The starting design is a nanobody that sits against the strands of a DUF4286 domain-containing protein from Rikenellaceae.

Target sequence: MYIYNTSFMVEAPVHDRWLALVRDKYIPFLKKEGFDRITLSRILSPETAGQLTYSLQVRVAEIPDYQRLDGELFAEYETIASGLFDGQVLHFATLMKVIEE

Starting nanobody: DVQLVESGGGLVQPGGSLRLSCAASGFTFSTKFMGWFRQAPGKEREFIGAINRRGDMAYYAISERGRFTISRDNSKNTLYLQMNSLRPEDTAVYYCAALAKNGLSGNSPRDYAYWGQGTLVTVSS

Here is the predicted structure of the unmutated complex.
């Protein structure tokens, strides 16, 4: 069992637009592609003036599922986000192995 | 002319500390997300961490969490990497980099447009 985690650092002026894009377009796209174990969370601890951090976690059973998420499916996020935020949203992808739940 | 120049590398004993600096010129430093990467011999460049434009929020590779701290001083156009508890596995050339105008991925080298020439860190007894 693995978790594909994407952390997003989001500037305040684009926050609402970015969140809507993720909730209304990207997450539904992932569900349509067969990934239904999705958690979107706001990270509270490191929040600072003018920036918000989010974690989008997708649980997957197998490494090929991760490779598809990290490749062709994330390319869809890049397509719908391209040019919209002018460097005000940055993401960081990480693969995690579930040790205990 | 965009220029990033790393300094502060050298030989250090295991358990030691180093502070790397990256002097930036030729662009508006305060408008760029900045990152630190490293490359050990025979390996690909590895993401260490990145810092937002204001310098008040940083993201770190999980493997480096708790040992490394990224900071920046926009009045001096300088990026910093404080490295503590160094191990032989940290031996590498360390690079600073500036995110491309349209870059989206903070841990992908492809999204960084400007790179320094690197500074060597050797951790050895």
């Amino acid at each position: 069992m693995y978790i594909y985690n994407t952390s997003f650092m989001v500037e305040a002026p684009v926050h609402d637009r970015w969140l809507a894009l993720v909730r209304d377009k990207y997450i539904p796209f992932l569900k349509k592609e067969g990934f239904d174990r999705i958690t979107l969370s706001r990270i509270l601890s490191p929040e600072t003036a003018g920036q918000l951090t989010y974690s989008l976690q997708v649980r997957v059973a197998e490494i090929p599922d991760y490779q598809r998420l990290d490749g062709e499916l994330f390319a869809e996020y890049e397509t719908i986000a391209s040019g919209l935020f002018d460097g005000q949203v940055l993401h960081f992808a990480t693969l995690m192995k579930v040790i205990e739940e | 002319d965009v220029q990033l120049v790393e300094s502060g590398g050298g030989l250090v004993q295991p358990g030691g500390s180093l502070r790397l600096s990256c002097a930036a010129s030729g662009f508006t430093f305060s408008t760029k997300f900045m990152g630190w990467f490293r490359q050990a011999p025979g390996k690909e460049r590895e993401f260490i961490g990145a810092i937002n434009r204001r310098g008040d929020m940083a993201y770190y590779a999980i493997s480096e969490r708790g040992r490394f701290t990224i900071s920046r001083d926009n009045s001096k156009n300088t990026l910093y990497l404080q490295m503590n508890s160094l191990r032989p596995e940290d031996t590498a050339v360390y690079y600073c980099a500036a995110l491309a105008k349209n870059g989206l991925s903070g841990n992908s080298p492809r999204d960084y447009a400007y790179w320094g020439q690197g500074t060597l860190v050797t951790v050895s007894s």

Numbering is sequential along each chain, with no antibody scheme applied. The binder's F47, A50, Y59 and N107 gather around target F92, while its F33 and L99 cover target L90. In CDR3, L104 and G106 form backbone hydrogen bonds with target H91, and in CDR2, M57 lies against target M9, T48 and Q51. All structures and effects on binding described here are computed, not measured.

## Candidate 1: F33V

F33V is computed to be unfavorable. The CDR1 phenylalanine rests on target L90, and the shorter valine may cover it less well. The variant cannot be placed reliably, so this explanation is tentative.

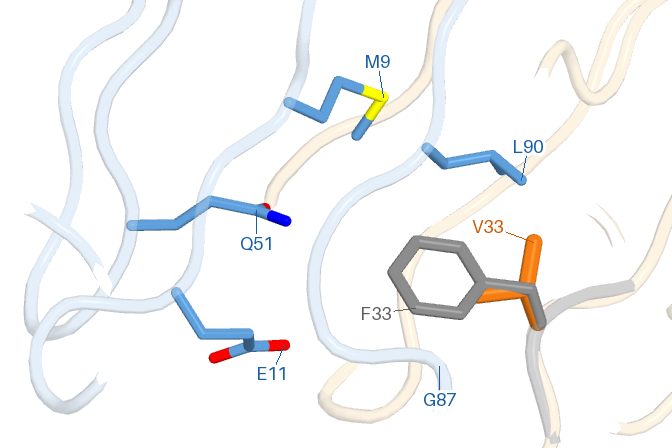
F33V overlaid on the earlier pose, with the old side chain gray, the new one orange, and target M9, E11, Q51, G87 and L90 blue. In every panel, a dashed line is a polar contact in that particular model; the discussion ignores those that don't recur across predictions.

## Candidate 2: L104T

L104T is computed to be strongly favorable and becomes the incumbent. Threonine keeps the backbone hydrogen bonds to target H91 but gives up leucine's contact with target E78. A small, polar, β-branched residue may better suit an extended backbone near an acidic side chain.

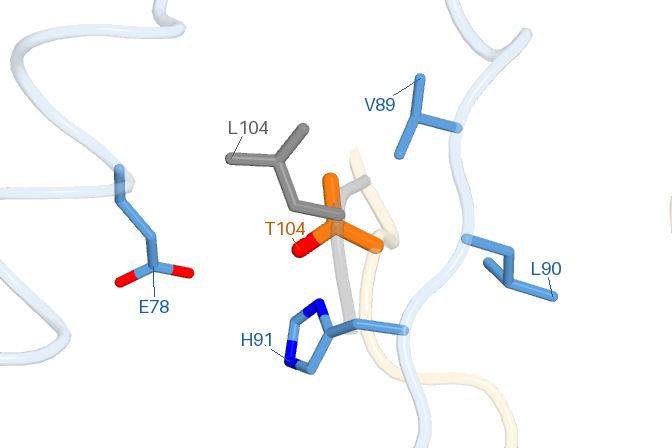
L104T beside target E78, V89, L90 and H91.

## Candidate 3: Y59L+S105Y

Together, Y59L+S105Y are computed to be strongly unfavorable. In the incumbent, Y59 hydrogen-bonds to target S7 and lies against target F92, while S105 touches target H91. With no dependable pose for the variant, either the lost ring at 59 or the added bulk at 105 could be responsible.

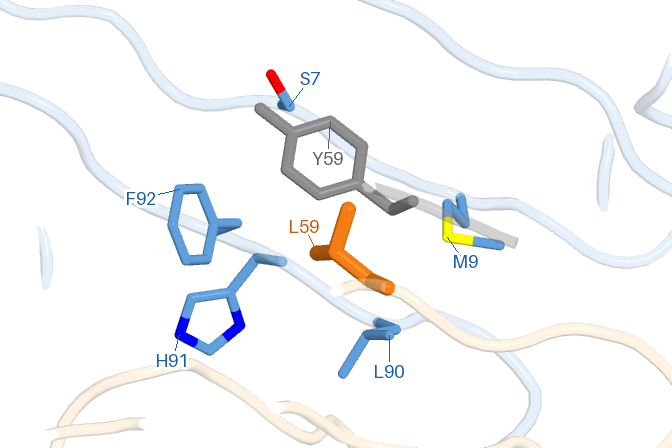
Y59L with target S7, M9, L90, H91 and F92.

## Candidate 4: A58V+Y59H

The pair A58V+Y59H is computed to be favorable, and both mutations are carried forward. Binder A58 only grazes target M9, whereas V58 makes a backbone hydrogen bond to target Q51. H59 keeps target F92 but loses S7, and binder M57 gains target V10 and E11. This comparison alone cannot apportion the benefit.

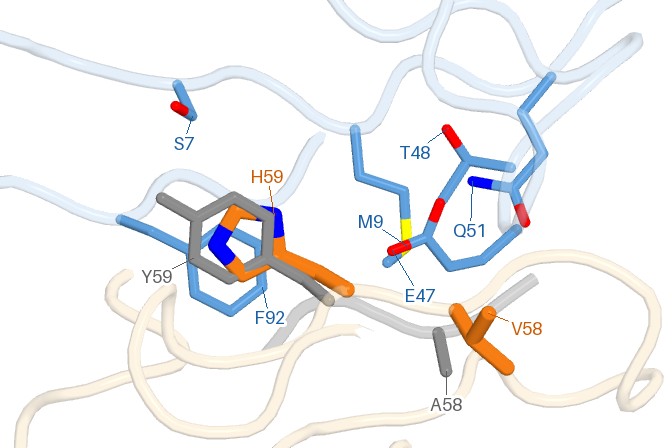
A58V+Y59H among target S7, M9, E47, T48, Q51 and F92.

## Candidate 5: A50M

A50M is computed to be highly unfavorable. The binder's alanine sits directly against target F92, probably leaving little room for methionine, and the variant has no reliable placement.

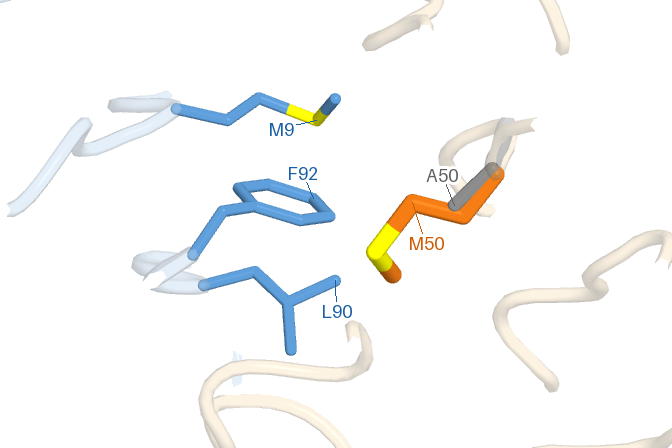
A50M superimposed on the earlier pose, near target M9, L90 and F92.

## Candidate 6: R53H+H59I

For R53H+H59I, the computed effect is strongly unfavorable. The incumbent's R53 rests on target G87 and its H59 on target F92. The mutations shorten one side chain and remove the other's ring, but the resulting pose is too uncertain to show which matters.

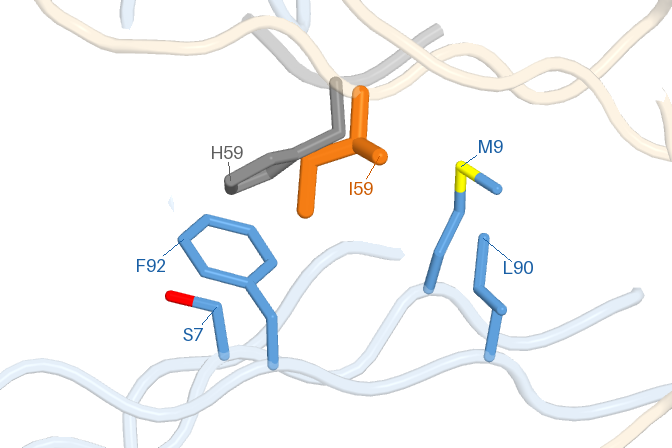
H59I near target S7, M9, L90 and F92.

## Candidate 7: N52F+H59M

N52F+H59M is also computed to be strongly unfavorable. Binder N52 only brushes target M9 and E11, and phenylalanine may crowd that spot, while methionine removes the flat ring facing target F92. Neither effect is isolated, and the pose is unresolved.

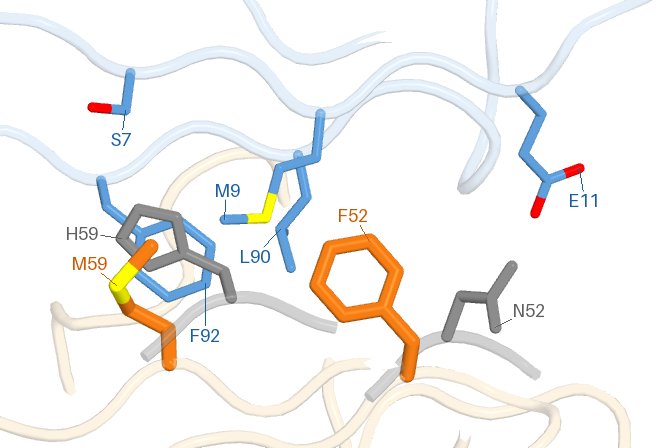
N52F+H59M with target S7, M9, E11, L90 and F92.

## Candidate 8: T104L

The reversion T104L is computed to be unfavorable. Leucine regains target E78 and retains the backbone bonds to target H91. As in candidate 2, the extra contact does not make a better design.

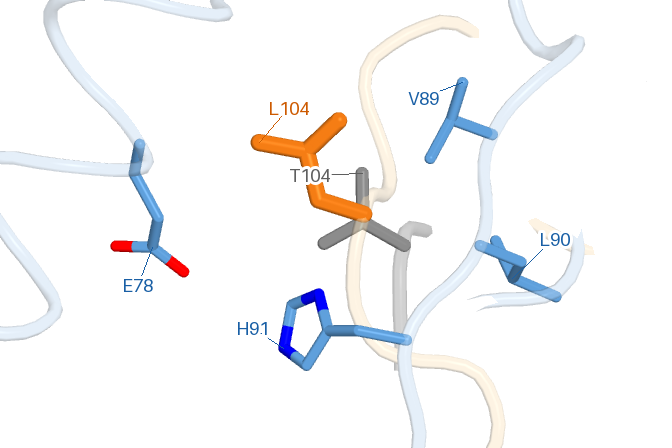
T104L next to target E78, V89, L90 and H91.

## Candidate 9: H59Y

H59Y is computed to be favorable and joins the incumbent. Tyrosine stays against target F92 and reaches target S7 again, touching it and forming a hydrogen bond. The design now differs from candidate 2 only by A58V, which points to valine as the source of candidate 4's gain.

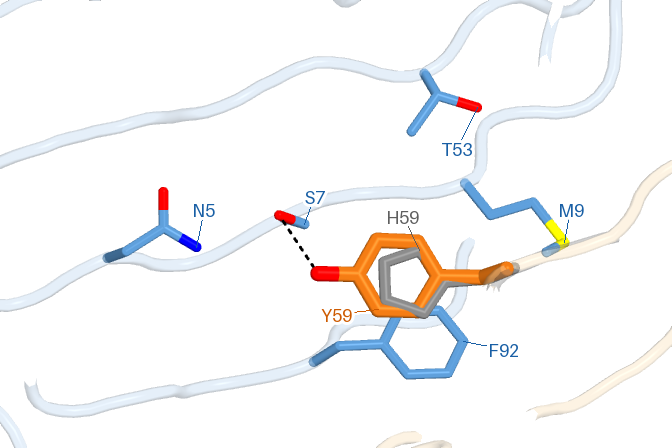
H59Y among target N5, S7, M9, T53 and F92.

## Candidate 10: F33V

In this background, F33V is computed to be roughly neutral, and F33 stays. Valine keeps target L90 but loses target M9, and binder L99 also slips off L90. The contacts do not explain why the mutation is tolerated here but costly in the starting design.

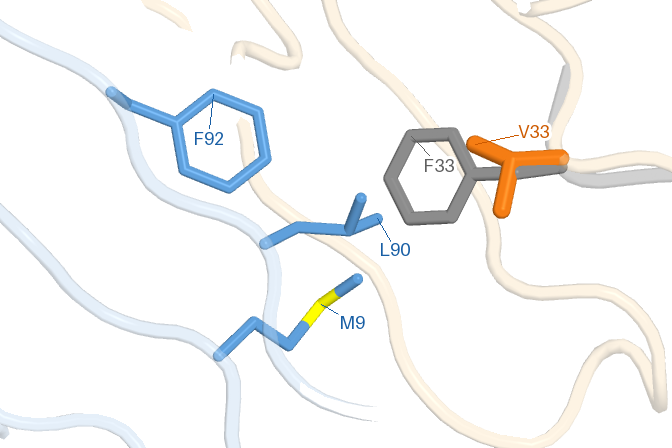
F33V facing target M9, L90 and F92.

## Candidate 11: G103F

G103F is computed to be strongly unfavorable. The binder's glycine lightly touches target L90, and phenylalanine finds no consistent partner. The cost may lie within CDR3, since glycine permits backbone angles that other residues resist.

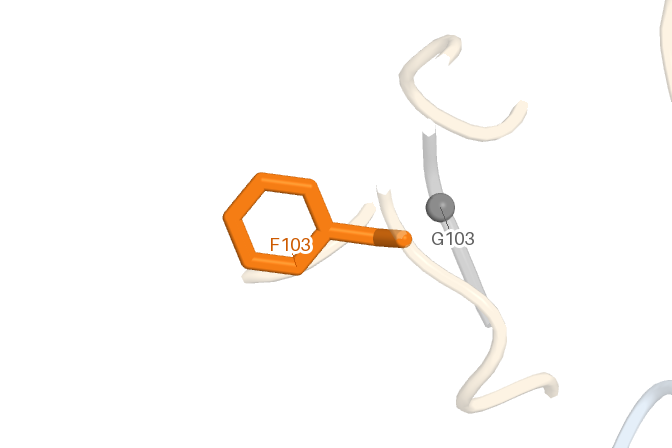
G103F, with no target residue near enough to draw.

## Candidate 12: V58T

The computed effect of V58T is about neutral, so valine remains. Threonine has a similar branched shape and preserves the backbone bond to target Q51. Binder Y60 loses its contact with target E47 at no evident cost.

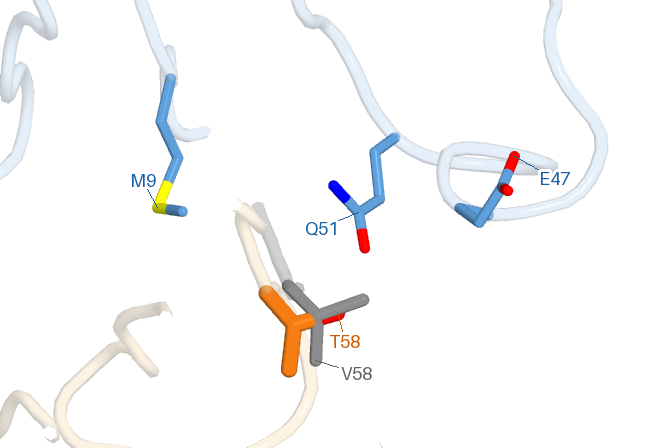
V58T beside target M9, E47 and Q51.

## Candidate 13: Y59R

Y59R is computed to be very unfavorable. Arginine still meets target F92 but abandons S7, while binder M57 and Y60 lose target E11 and E47, respectively. A flexible, charged chain seems a poor substitute for a rigid ring that may also steady its neighbors.

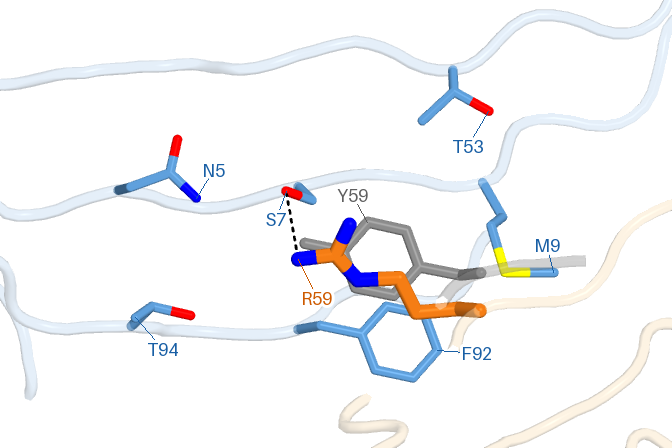
Y59R with target N5, S7, M9, T53, F92 and T94.

## Candidate 14: D56A+Y59H

D56A+Y59H is computed to be strongly unfavorable. Binder position 56 only skims target Q51 with either residue. Histidine keeps target F92 but forfeits S7, and binder Y60 loses target E47. Candidate 9 suggests that histidine explains some of the loss, but the share due to D56A is unknown.

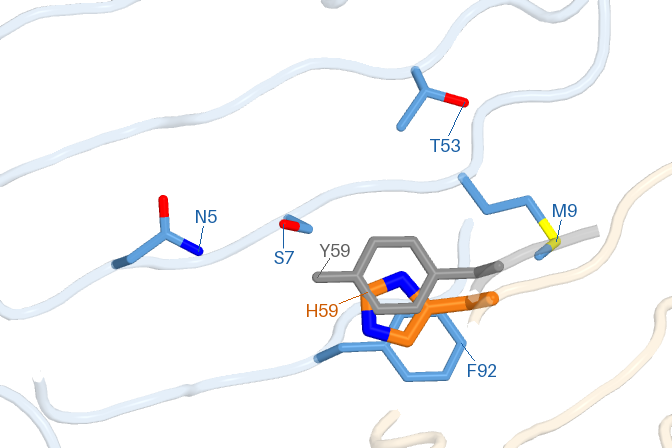
Y59H near target N5, S7, M9, T53 and F92.

## Candidate 15: S105T

S105T is computed to be unfavorable by a large margin. The serine lies against target H91, between the binder residues that bond to its backbone. An added methyl group may disturb this close fit, although no trustworthy pose confirms it.

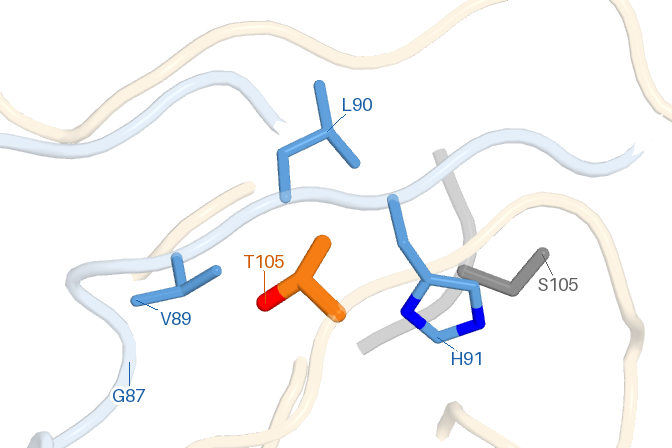
S105T alongside target G87, V89, L90 and H91.

## Candidate 16: M57K+T104L

The combination M57K+T104L is computed to be strongly unfavorable. Binder M57 spans target M9, V10, E11 and Q51, and T104 bonds to target H91. The variant's placement is uncertain. T104L is already costly alone, and a charge at the closely packed position 57 may add to the penalty.

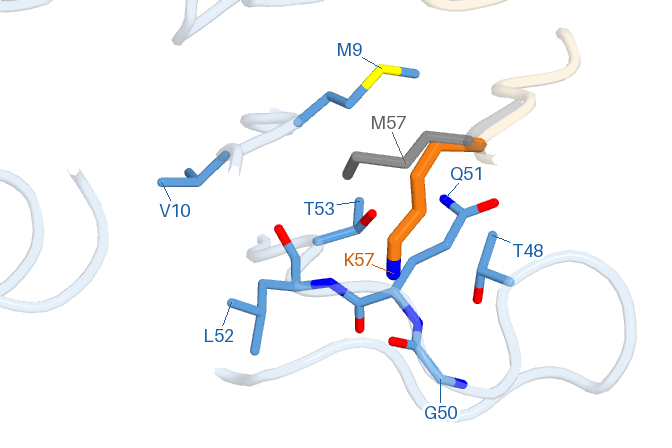
M57K overlaid on the earlier pose, near target M9, V10, T48, Q51 and T53.

## Candidate 17: T104G

T104G is computed to be unfavorable. The backbone bonds to target H91 persist, binder N52 gains a hydrogen bond to target E11, and binder N102 meets target G87. These contacts do not explain the loss. Threonine's advantage over both glycine and leucine may reflect its preference for an extended backbone.

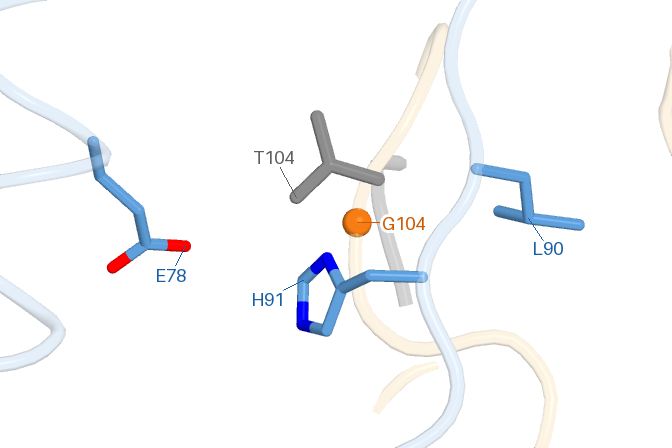
T104G with target E78, L90 and H91.

## Candidate 18: M57R+T104L

M57R+T104L is computed to be strongly unfavorable. Arginine keeps target M9 and Q51 and trades V10 and E11 for hydrogen bonds to target S45, T48 and T53, while leucine regains target E78. Binder N52 bonds to target Q51 as binder V58 lets go, and Y59 shifts its hydrogen bond from target S7 to T94. The new bonds apparently fail to offset the rearrangement and the loss of threonine.

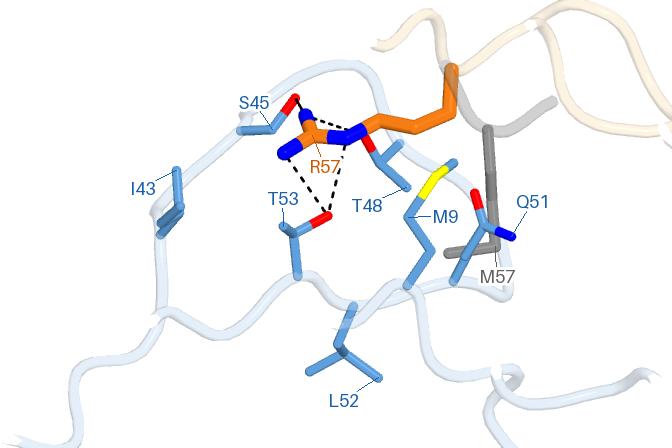
M57R among target M9, S45, T48, Q51 and T53.

## The resulting design

The best design is candidate 9, which differs from the start by A58V+L104T. Together these mutations are computed to be strongly favorable, and the predicted interface is moderately confident.

Final nanobody: DVQLVESGGGLVQPGGSLRLSCAASGFTFSTKFMGWFRQAPGKEREFIGAINRRGDMVYYAISERGRFTISRDNSKNTLYLQMNSLRPEDTAVYYCAALAKNGTSGNSPRDYAYWGQGTLVTVSS

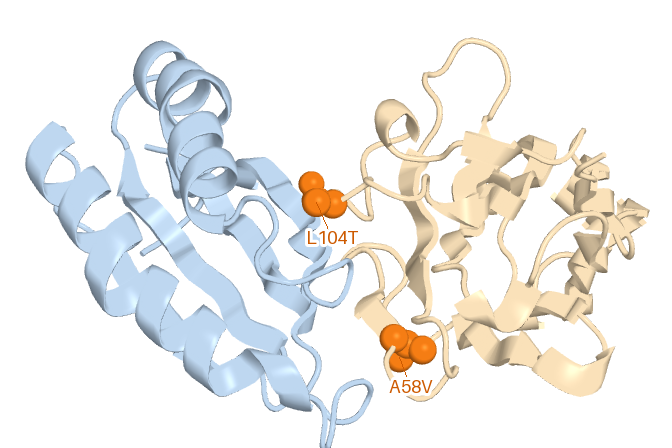
The final complex, with the target pale blue, the binder pale orange, and the side chains of A58V+L104T as orange spheres.

The predictions favor a binder that covers the target's hydrophobic M9, L90 and F92 while pairing CDR3 with the backbone of target H91. In CDR3, this means threonine at 104, with the small G103, S105 and G106 retained. In CDR2, they favor a small A50, an uncharged M57, valine or threonine at 58, and tyrosine at 59 to reach both target F92 and S7. Binder F47, L99 and N107 also contribute contacts but are untested, and position 33 tolerates valine in the best design, though not in the start.

The predictions disfavor added bulk at binder positions 50, 103 and 105, leucine or glycine at 104, and replacement of Y59. Positive charge at 57 also looks unpromising, although it is tested only alongside T104L.